A tryptophan on a helix, with acidic side chains close by, marks this site on ParE, a plasmid stabilization system protein from Algoriphagus. The binder is a minibinder of 93 residues. Nothing here comes from a binding experiment; every structure and outcome is computed.

Target sequence (possibly one domain of the protein): MRIHFTEEAWNSLDKTTDFYLFELDIPAFIVDKIIRELLKKVQLLVENPYLGQKEPFLSHLGKNHRRIFYMNIKIIYRIEEDELYITDFFDSRQNPSKMKS

Starting binder: DEKKRKVFRKTKKDVLEILKSSKSPKLTVEILLEILDAVSEIFYTNKEVPNSAFIIVIYLDRYIRRQPDMEIKDLIEFVESLDDDDFEELAKQ

Computed backbone of the complex, before any changes:
Amino acid sequence: MRIHFTEEAWNSLDKTTDFYLFELDIPAFIVDKIIRELLKKVQLLVENPYLGQKEPFLSHLGKNHRRIFYMNIKIIYRIEEDELYITDFFDSRQNPSKMKS
Amino acid sequence: DEKKRKVFRKTKKDVLEILKSSKSPKLTVEILLEILDAVSEIFYTNKEVPNSAFIIVIYLDRYIRRQPDMEIKDLIEFVESLDDDDFEELAKQ
């Protein structure tokens, strides 16, 4: 199964990790580990694409968006034509209306 | 600054080794994880280097993963072209 990351997913991850680095002063070593663990979760989805639960906030779109968690971050994804689309790395402390699809 | 340059050069070397040993013609999540694992080892072994030097490693990762259509051979050429001046621009966070 091929993985696609949307530009919006990468932008969300970068904004969150910049917030960790520069506003929260989290050491770069820890932020790097968070990124690595998120990618490990994505790799798990390749082998188990239906592991995540349906994402209720995006259910109105009818595209069967799913999510899994790492810490406070939702990995938002969907499956289309046997391909995995990662659409957001969403910090769950944010307003759900900012979630990318 | 010389400590920051040492981190950059080590990171560049490790990234190039991973890319050159890759069996895939394109960037994959497995290759990204190998890069991040090598980067983690640099953090673990370089306690004297300031945190700001390791920010460059995160930004290099950001650049690499945004190249989904680039073949690995072209990505190798890109990474090889990075010098100490390019590092200085990345480190200006």

## Candidate 1

Binder Arg62, in the third helix, forms salt bridges with target Asp14 and Asp18 and hydrogen bonds with Thr17 and the Asp14 backbone. With lysine in place of Arg62, would binding be weaker or stronger than in the starting design?

Prediction: Much weaker, most likely, and no reliable pose emerges. Lysine keeps the charge but probably cannot span as many partners as arginine's broad guanidinium group.

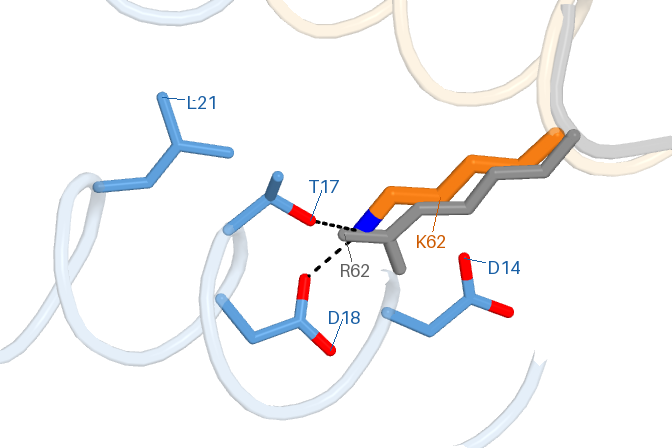
Lysine in place of Arg62 near target Asp14, Thr17, Asp18 and Leu21, with the old side chain gray, the new one orange and target residues blue. In every panel, a dashed line is a polar contact in that particular model; the discussion ignores those that don't recur across predictions.

## Candidate 2

Binder Val29, in the second helix, rests against target Ile3, Phe5 and Gln43. Is tyrosine in place of Val29 good or bad for binding?

Prediction: Very bad. The model cannot place the binder with confidence. A space that suits valine may be too tight for a large ring.

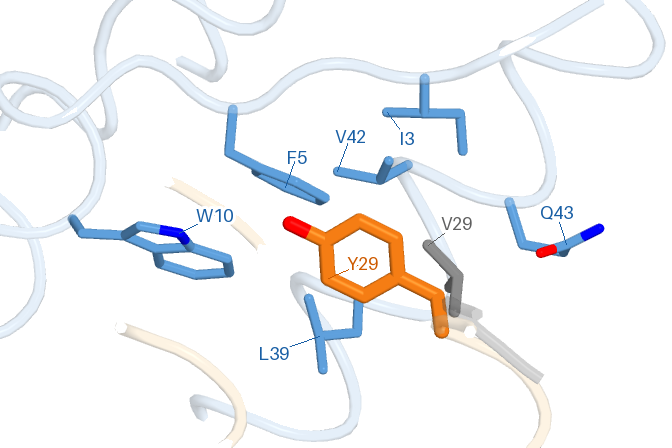
Tyrosine in place of Val29, laid onto the earlier pose near target Ile3, Phe5, Leu39 and Gln43.

## Candidate 3

Binder Leu36, in the second helix, lies against target Ile35 and Arg36. Does glutamine in place of Leu36 damage binding?

Prediction: It does; binding suffers greatly, and the pose is uncertain. This design may depend on the nonpolar packing that leucine supplies.

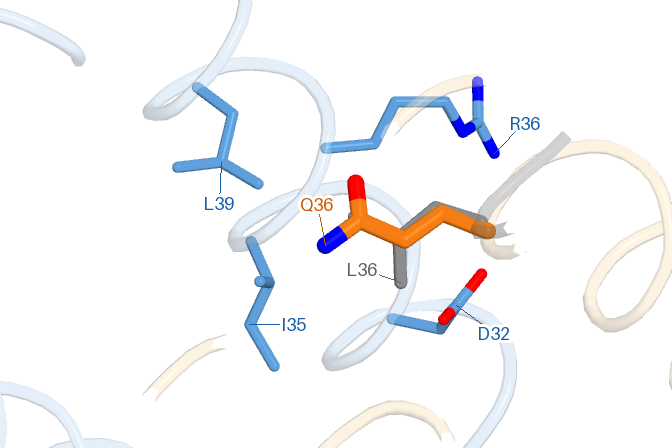
Glutamine in place of Leu36, laid onto the earlier pose near target Asp32, Ile35, Arg36 and Leu39.

## Candidate 4

Binder Asp37, also in the second helix, forms a salt bridge with target Arg36. Is tyrosine in place of Asp37 harmful or helpful to the complex?

Prediction: Very harmful, leaving no dependable pose. Tyrosine removes the negative charge and adds bulk, and either could be responsible.

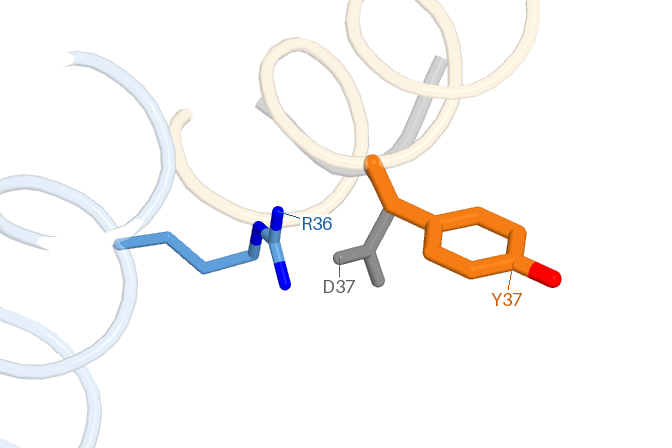
Tyrosine in place of Asp37, laid onto the earlier pose beside target Arg36.

## Candidate 5

Binder Arg66, in the third helix, makes salt bridges with target Glu7 and Asp14, leans on Trp10 and hydrogen-bonds to Asn11. Should asparagine in place of Arg66 be avoided?

Prediction: Yes, binding drops sharply, with no convincing pose. Asparagine can form hydrogen bonds, but it is probably too short to reach these partners and has no charge to offer the acids.

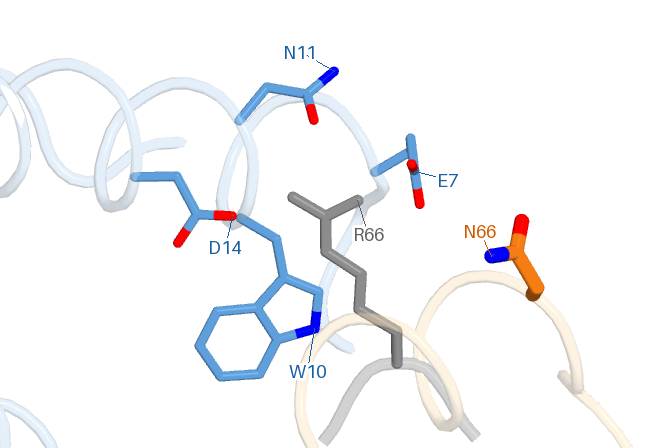
Asparagine in place of Arg66, laid onto the earlier pose near target Glu7, Trp10, Asn11 and Asp14.

## Candidate 6

This candidate has threonine in place of Arg66, the binder residue that touches target Glu7, Trp10, Asn11 and Asp14. Would it bind more weakly or more strongly than the best design so far?

Prediction: Far more weakly, most likely, and its placement is unresolved. Like asparagine, threonine is short and neutral, which suggests that the position needs reach, positive charge or both.

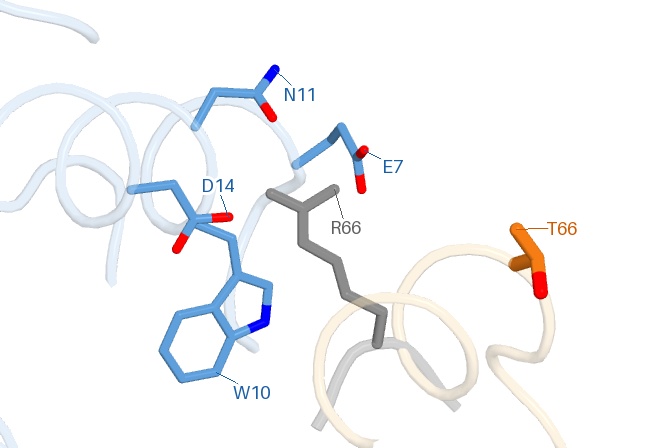
Threonine in place of Arg66, laid onto the earlier pose near target Glu7, Trp10, Asn11 and Asp14.

## Candidate 7

Tyrosine in place of Val29 comes with aspartate in place of Glu80. Binder Val29 touches target Ile3, Phe5 and Gln43, while Glu80, in the binder's fourth helix, has no lasting contact with the target. Is the pair good or bad for binding?

Prediction: Very bad, without a trustworthy pose. The tyrosine alone gives the same result, so the aspartate brings no evident rescue, and its own effect is unknown.

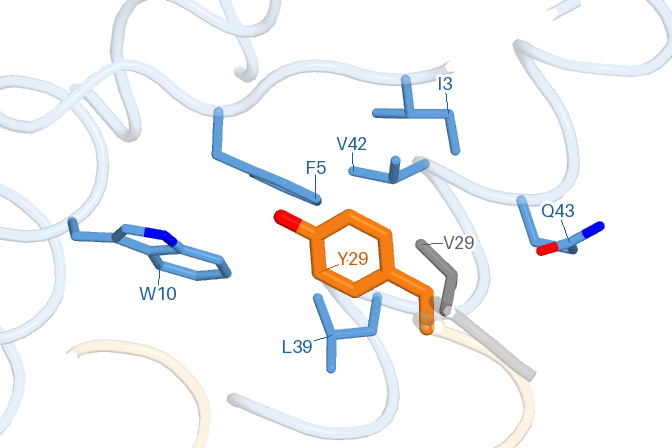
Tyrosine in place of Val29, laid onto the earlier pose near target Ile3, Phe5, Leu39 and Gln43.

## Candidate 8

Binder Arg65, in the third helix, lies against target Trp10 and forms a salt bridge with Asp14. Does phenylalanine in place of Arg65 damage binding?

Prediction: It does, severely, and the model settles on no pose. A ring might stack with tryptophan, but it cannot pair with aspartate, and arginine seems suited to doing both jobs.

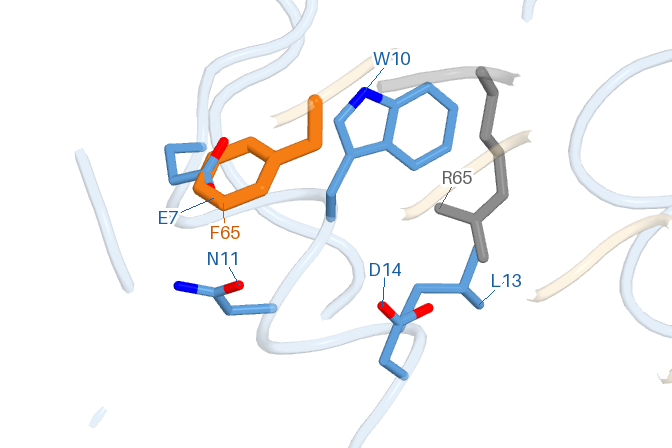
Phenylalanine in place of Arg65, laid onto the earlier pose near target Glu7, Trp10 and Asp14.

## Candidate 9

Here the binder has leucine in place of Phe43 and arginine in place of Asn51. Phe43, in the second helix, touches target Phe29, and Asn51, in the third, hydrogen-bonds to the backbone of target Ala28. Is the pair harmful or helpful to the complex?

Prediction: Helpful, and both mutations are carried forward. Leu43 touches target Ala28 as well as Phe29. Arg51 forms a salt bridge with target Asp25, hydrogen-bonds to the Leu21 backbone and rests on Phe22.

Elsewhere, binder Tyr44 meets target Phe29, binder Ile58 leaves target Ala28 and Val31, and binder Tyr59 loses its hydrogen bond to target Asp18. The new contacts may outweigh these losses, but neither mutation can take the credit alone.

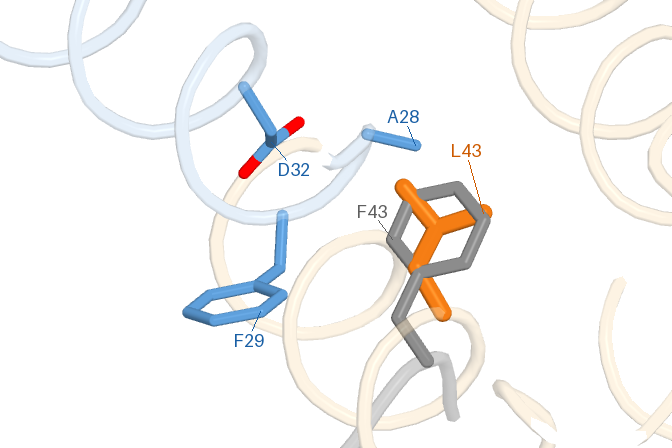
Leucine in place of Phe43 near target Ala28, Phe29 and Asp32, with the old binder laid onto the new pose.

## Candidate 10

Binder Asp69 sits in a loop and makes no consistent contact with the target. Should glycine in place of Asp69 be avoided?

Prediction: Yes, binding falls steeply and the pose becomes uncertain. The contacts do not explain this, though glycine might loosen the loop that follows the third helix.

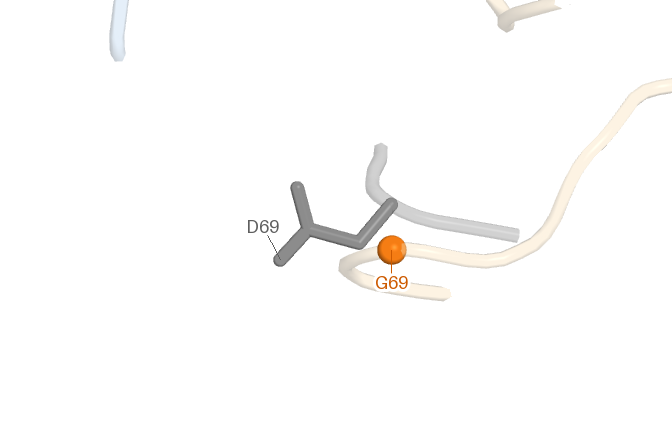
Glycine in place of Asp69, with no target residue close enough to be drawn.

## Candidate 11

This candidate combines phenylalanine in place of Leu33 with alanine in place of Arg51. Binder Leu33, in the second helix, lies against target Arg36, Leu39 and Lys40, and binder Arg51 engages target Leu21, Phe22 and Asp25. Would binding be weaker or stronger than in the best design so far?

Prediction: Much weaker, most likely, with no reliable placement. The ring may crowd the target's helix, and alanine cannot make arginine's polar contacts, but the two effects cannot be separated.

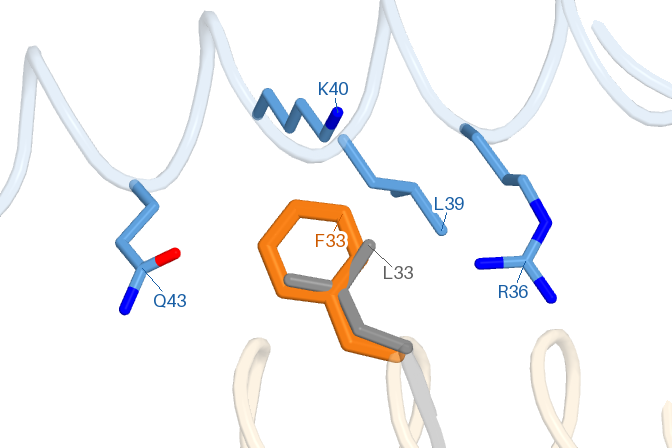
Phenylalanine in place of Leu33 near target Arg36, Leu39, Lys40 and Gln43.

## Candidate 12

Binder Arg51 pairs with target Asp25, hydrogen-bonds to the Leu21 backbone and touches Phe22. Is isoleucine in place of Arg51 good or bad for binding?

Prediction: Very bad, and no credible pose is found. Isoleucine offers nonpolar surface but no charge or side-chain hydrogen bond. The other residues tried here, apart from alanine, are polar, so polar contact with this edge of the site probably matters.

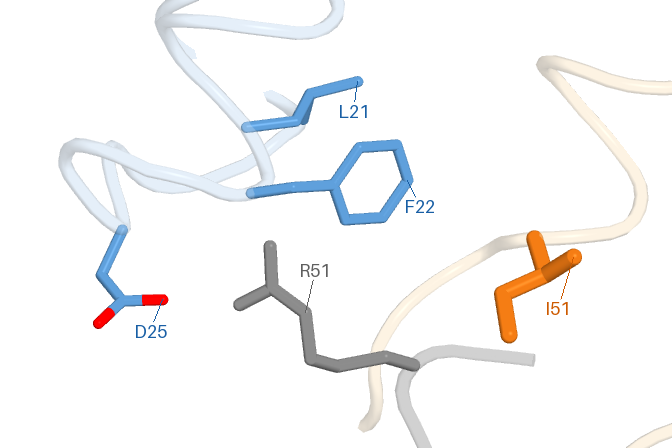
Isoleucine in place of Arg51, laid onto the earlier pose near target Leu21, Phe22 and Asp25.

## Candidate 13

Binder Tyr44, in the second helix, rests against target Phe29. Does glutamine in place of Tyr44 damage binding?

Prediction: It does; binding suffers. Gln44 still touches target Phe29, so the partner is unchanged, but an amide may pack against that ring less well than another ring does.

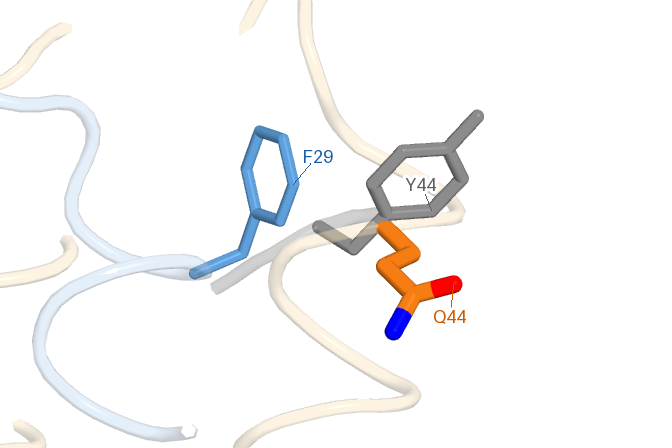
Glutamine in place of Tyr44 beside target Phe29.

## Candidate 14

Glutamine in place of Leu36 now accompanies lysine in place of Arg62. Binder Leu36 touches target Asp32, Ile35 and Arg36, and binder Arg62 engages target Asp14, Thr17 and Asp18. Is the pair harmful or helpful to the complex?

Prediction: Very harmful, with the pose left in doubt. Each mutation alone is predicted to weaken the starting design greatly, so either could contribute here.

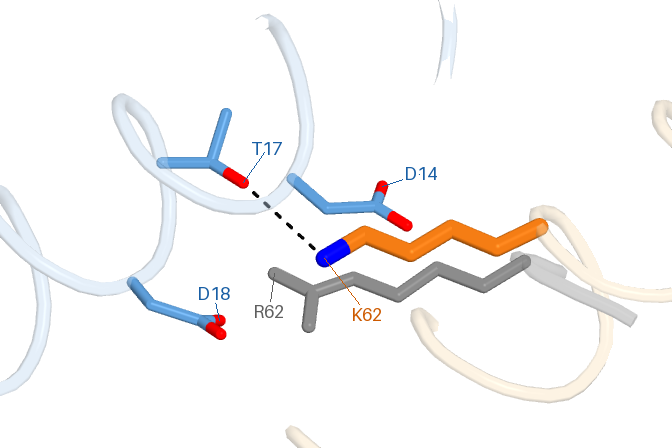
Lysine in place of Arg62 near target Asp14, Thr17 and Asp18.

## Candidate 15

Binder Pro68 lies in the loop after the third helix and has no sustained contact with the target. Should phenylalanine in place of Pro68 be avoided?

Prediction: No, it boosts binding and is carried forward. Phe68 settles against Ile3 and Phe5 on the target's strand, probably extending the nonpolar patch that binder Val29 already covers.

Binder Val29 also gains target Leu39, and binder Arg51 packs against target Asp25. On the other side of the balance, binder Leu43 leaves target Ala28, and binder Lys26 approaches the like-charged target Arg2.

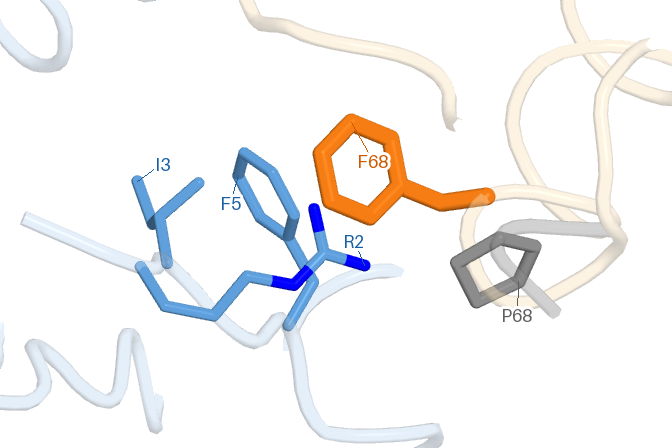
Phenylalanine in place of Pro68 near target Arg2, Ile3 and Phe5.

## Candidate 16

In the best design so far, binder Leu36 touches target Ile35, Arg36 and Leu39. With glutamine in place of Leu36, would binding be weaker or stronger?

Prediction: Stronger, most likely, and the mutation is kept. Gln36 hydrogen-bonds to target Asp32 and still lies against target Arg36, while binder Ser40 gains a hydrogen bond to the same aspartate. Binder Val29 loses target Leu39, binder Leu33 loses target Arg36, and binder Glu30 nears the like-charged target Glu47.

The same mutation has the opposite predicted effect in the starting design. Perhaps the mutations acquired since then hold the binder well enough for it to trade nonpolar packing for hydrogen bonds.

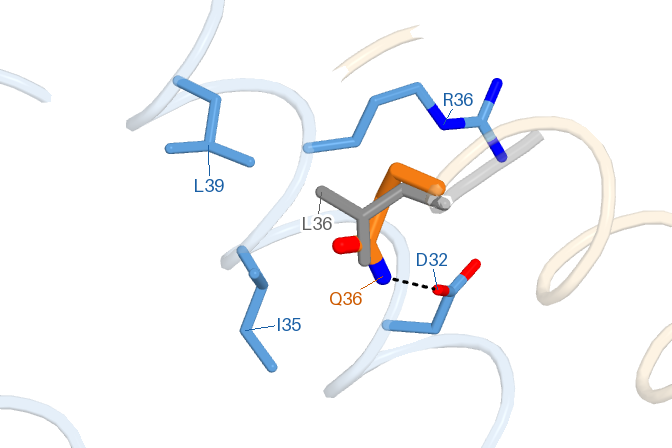
Glutamine in place of Leu36 near target Asp32, Ile35, Arg36 and Leu39.

## The best design

Candidate 16 is the best overall, with glutamine in place of Leu36, leucine in place of Phe43, arginine in place of Asn51 and phenylalanine in place of Pro68. It is predicted to bind far better than the starting design, and its interface is modelled with confidence.

Final binder: DEKKRKVFRKTKKDVLEILKSSKSPKLTVEILLEIQDAVSEILYTNKEVPRSAFIIVIYLDRYIRRQFDMEIKDLIEFVESLDDDDFEELAKQ

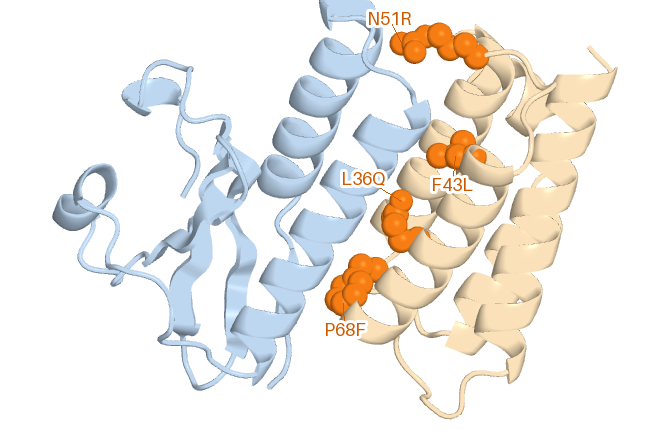
The final complex, with the target pale blue, the binder pale orange and the side chains that differ from the start as orange spheres.

## What this target wants

The predictions favor arginines at binder positions 62, 65 and 66, facing target Trp10 and the acidic Glu7, Asp14 and Asp18. They also favor arginine at binder position 51, near target Leu21 and Asp25, in a design with leucine at 43 beside target Phe29.

Around target Ile3 and Phe5, the favored pairing is a compact valine at binder position 29 and phenylalanine at 68. Binder Leu32 and Leu33 cover target Leu39, and binder Ile55, Ile58 and Tyr59 cover target Leu21 and Phe22, though none is tested alone. Binder position 36 depends on context: leucine is favored in the starting design, and glutamine, bonded to target Asp32, once the other three mutations are present.

The predictions argue against lysine at binder position 62, short neutral side chains at 66, phenylalanine at 65, isoleucine at 51 and tyrosine at 29. They also disfavor tyrosine at 37, glutamine at 44 and glycine at 69, even though the residues retained at those binder positions have no steady target contact in the final model.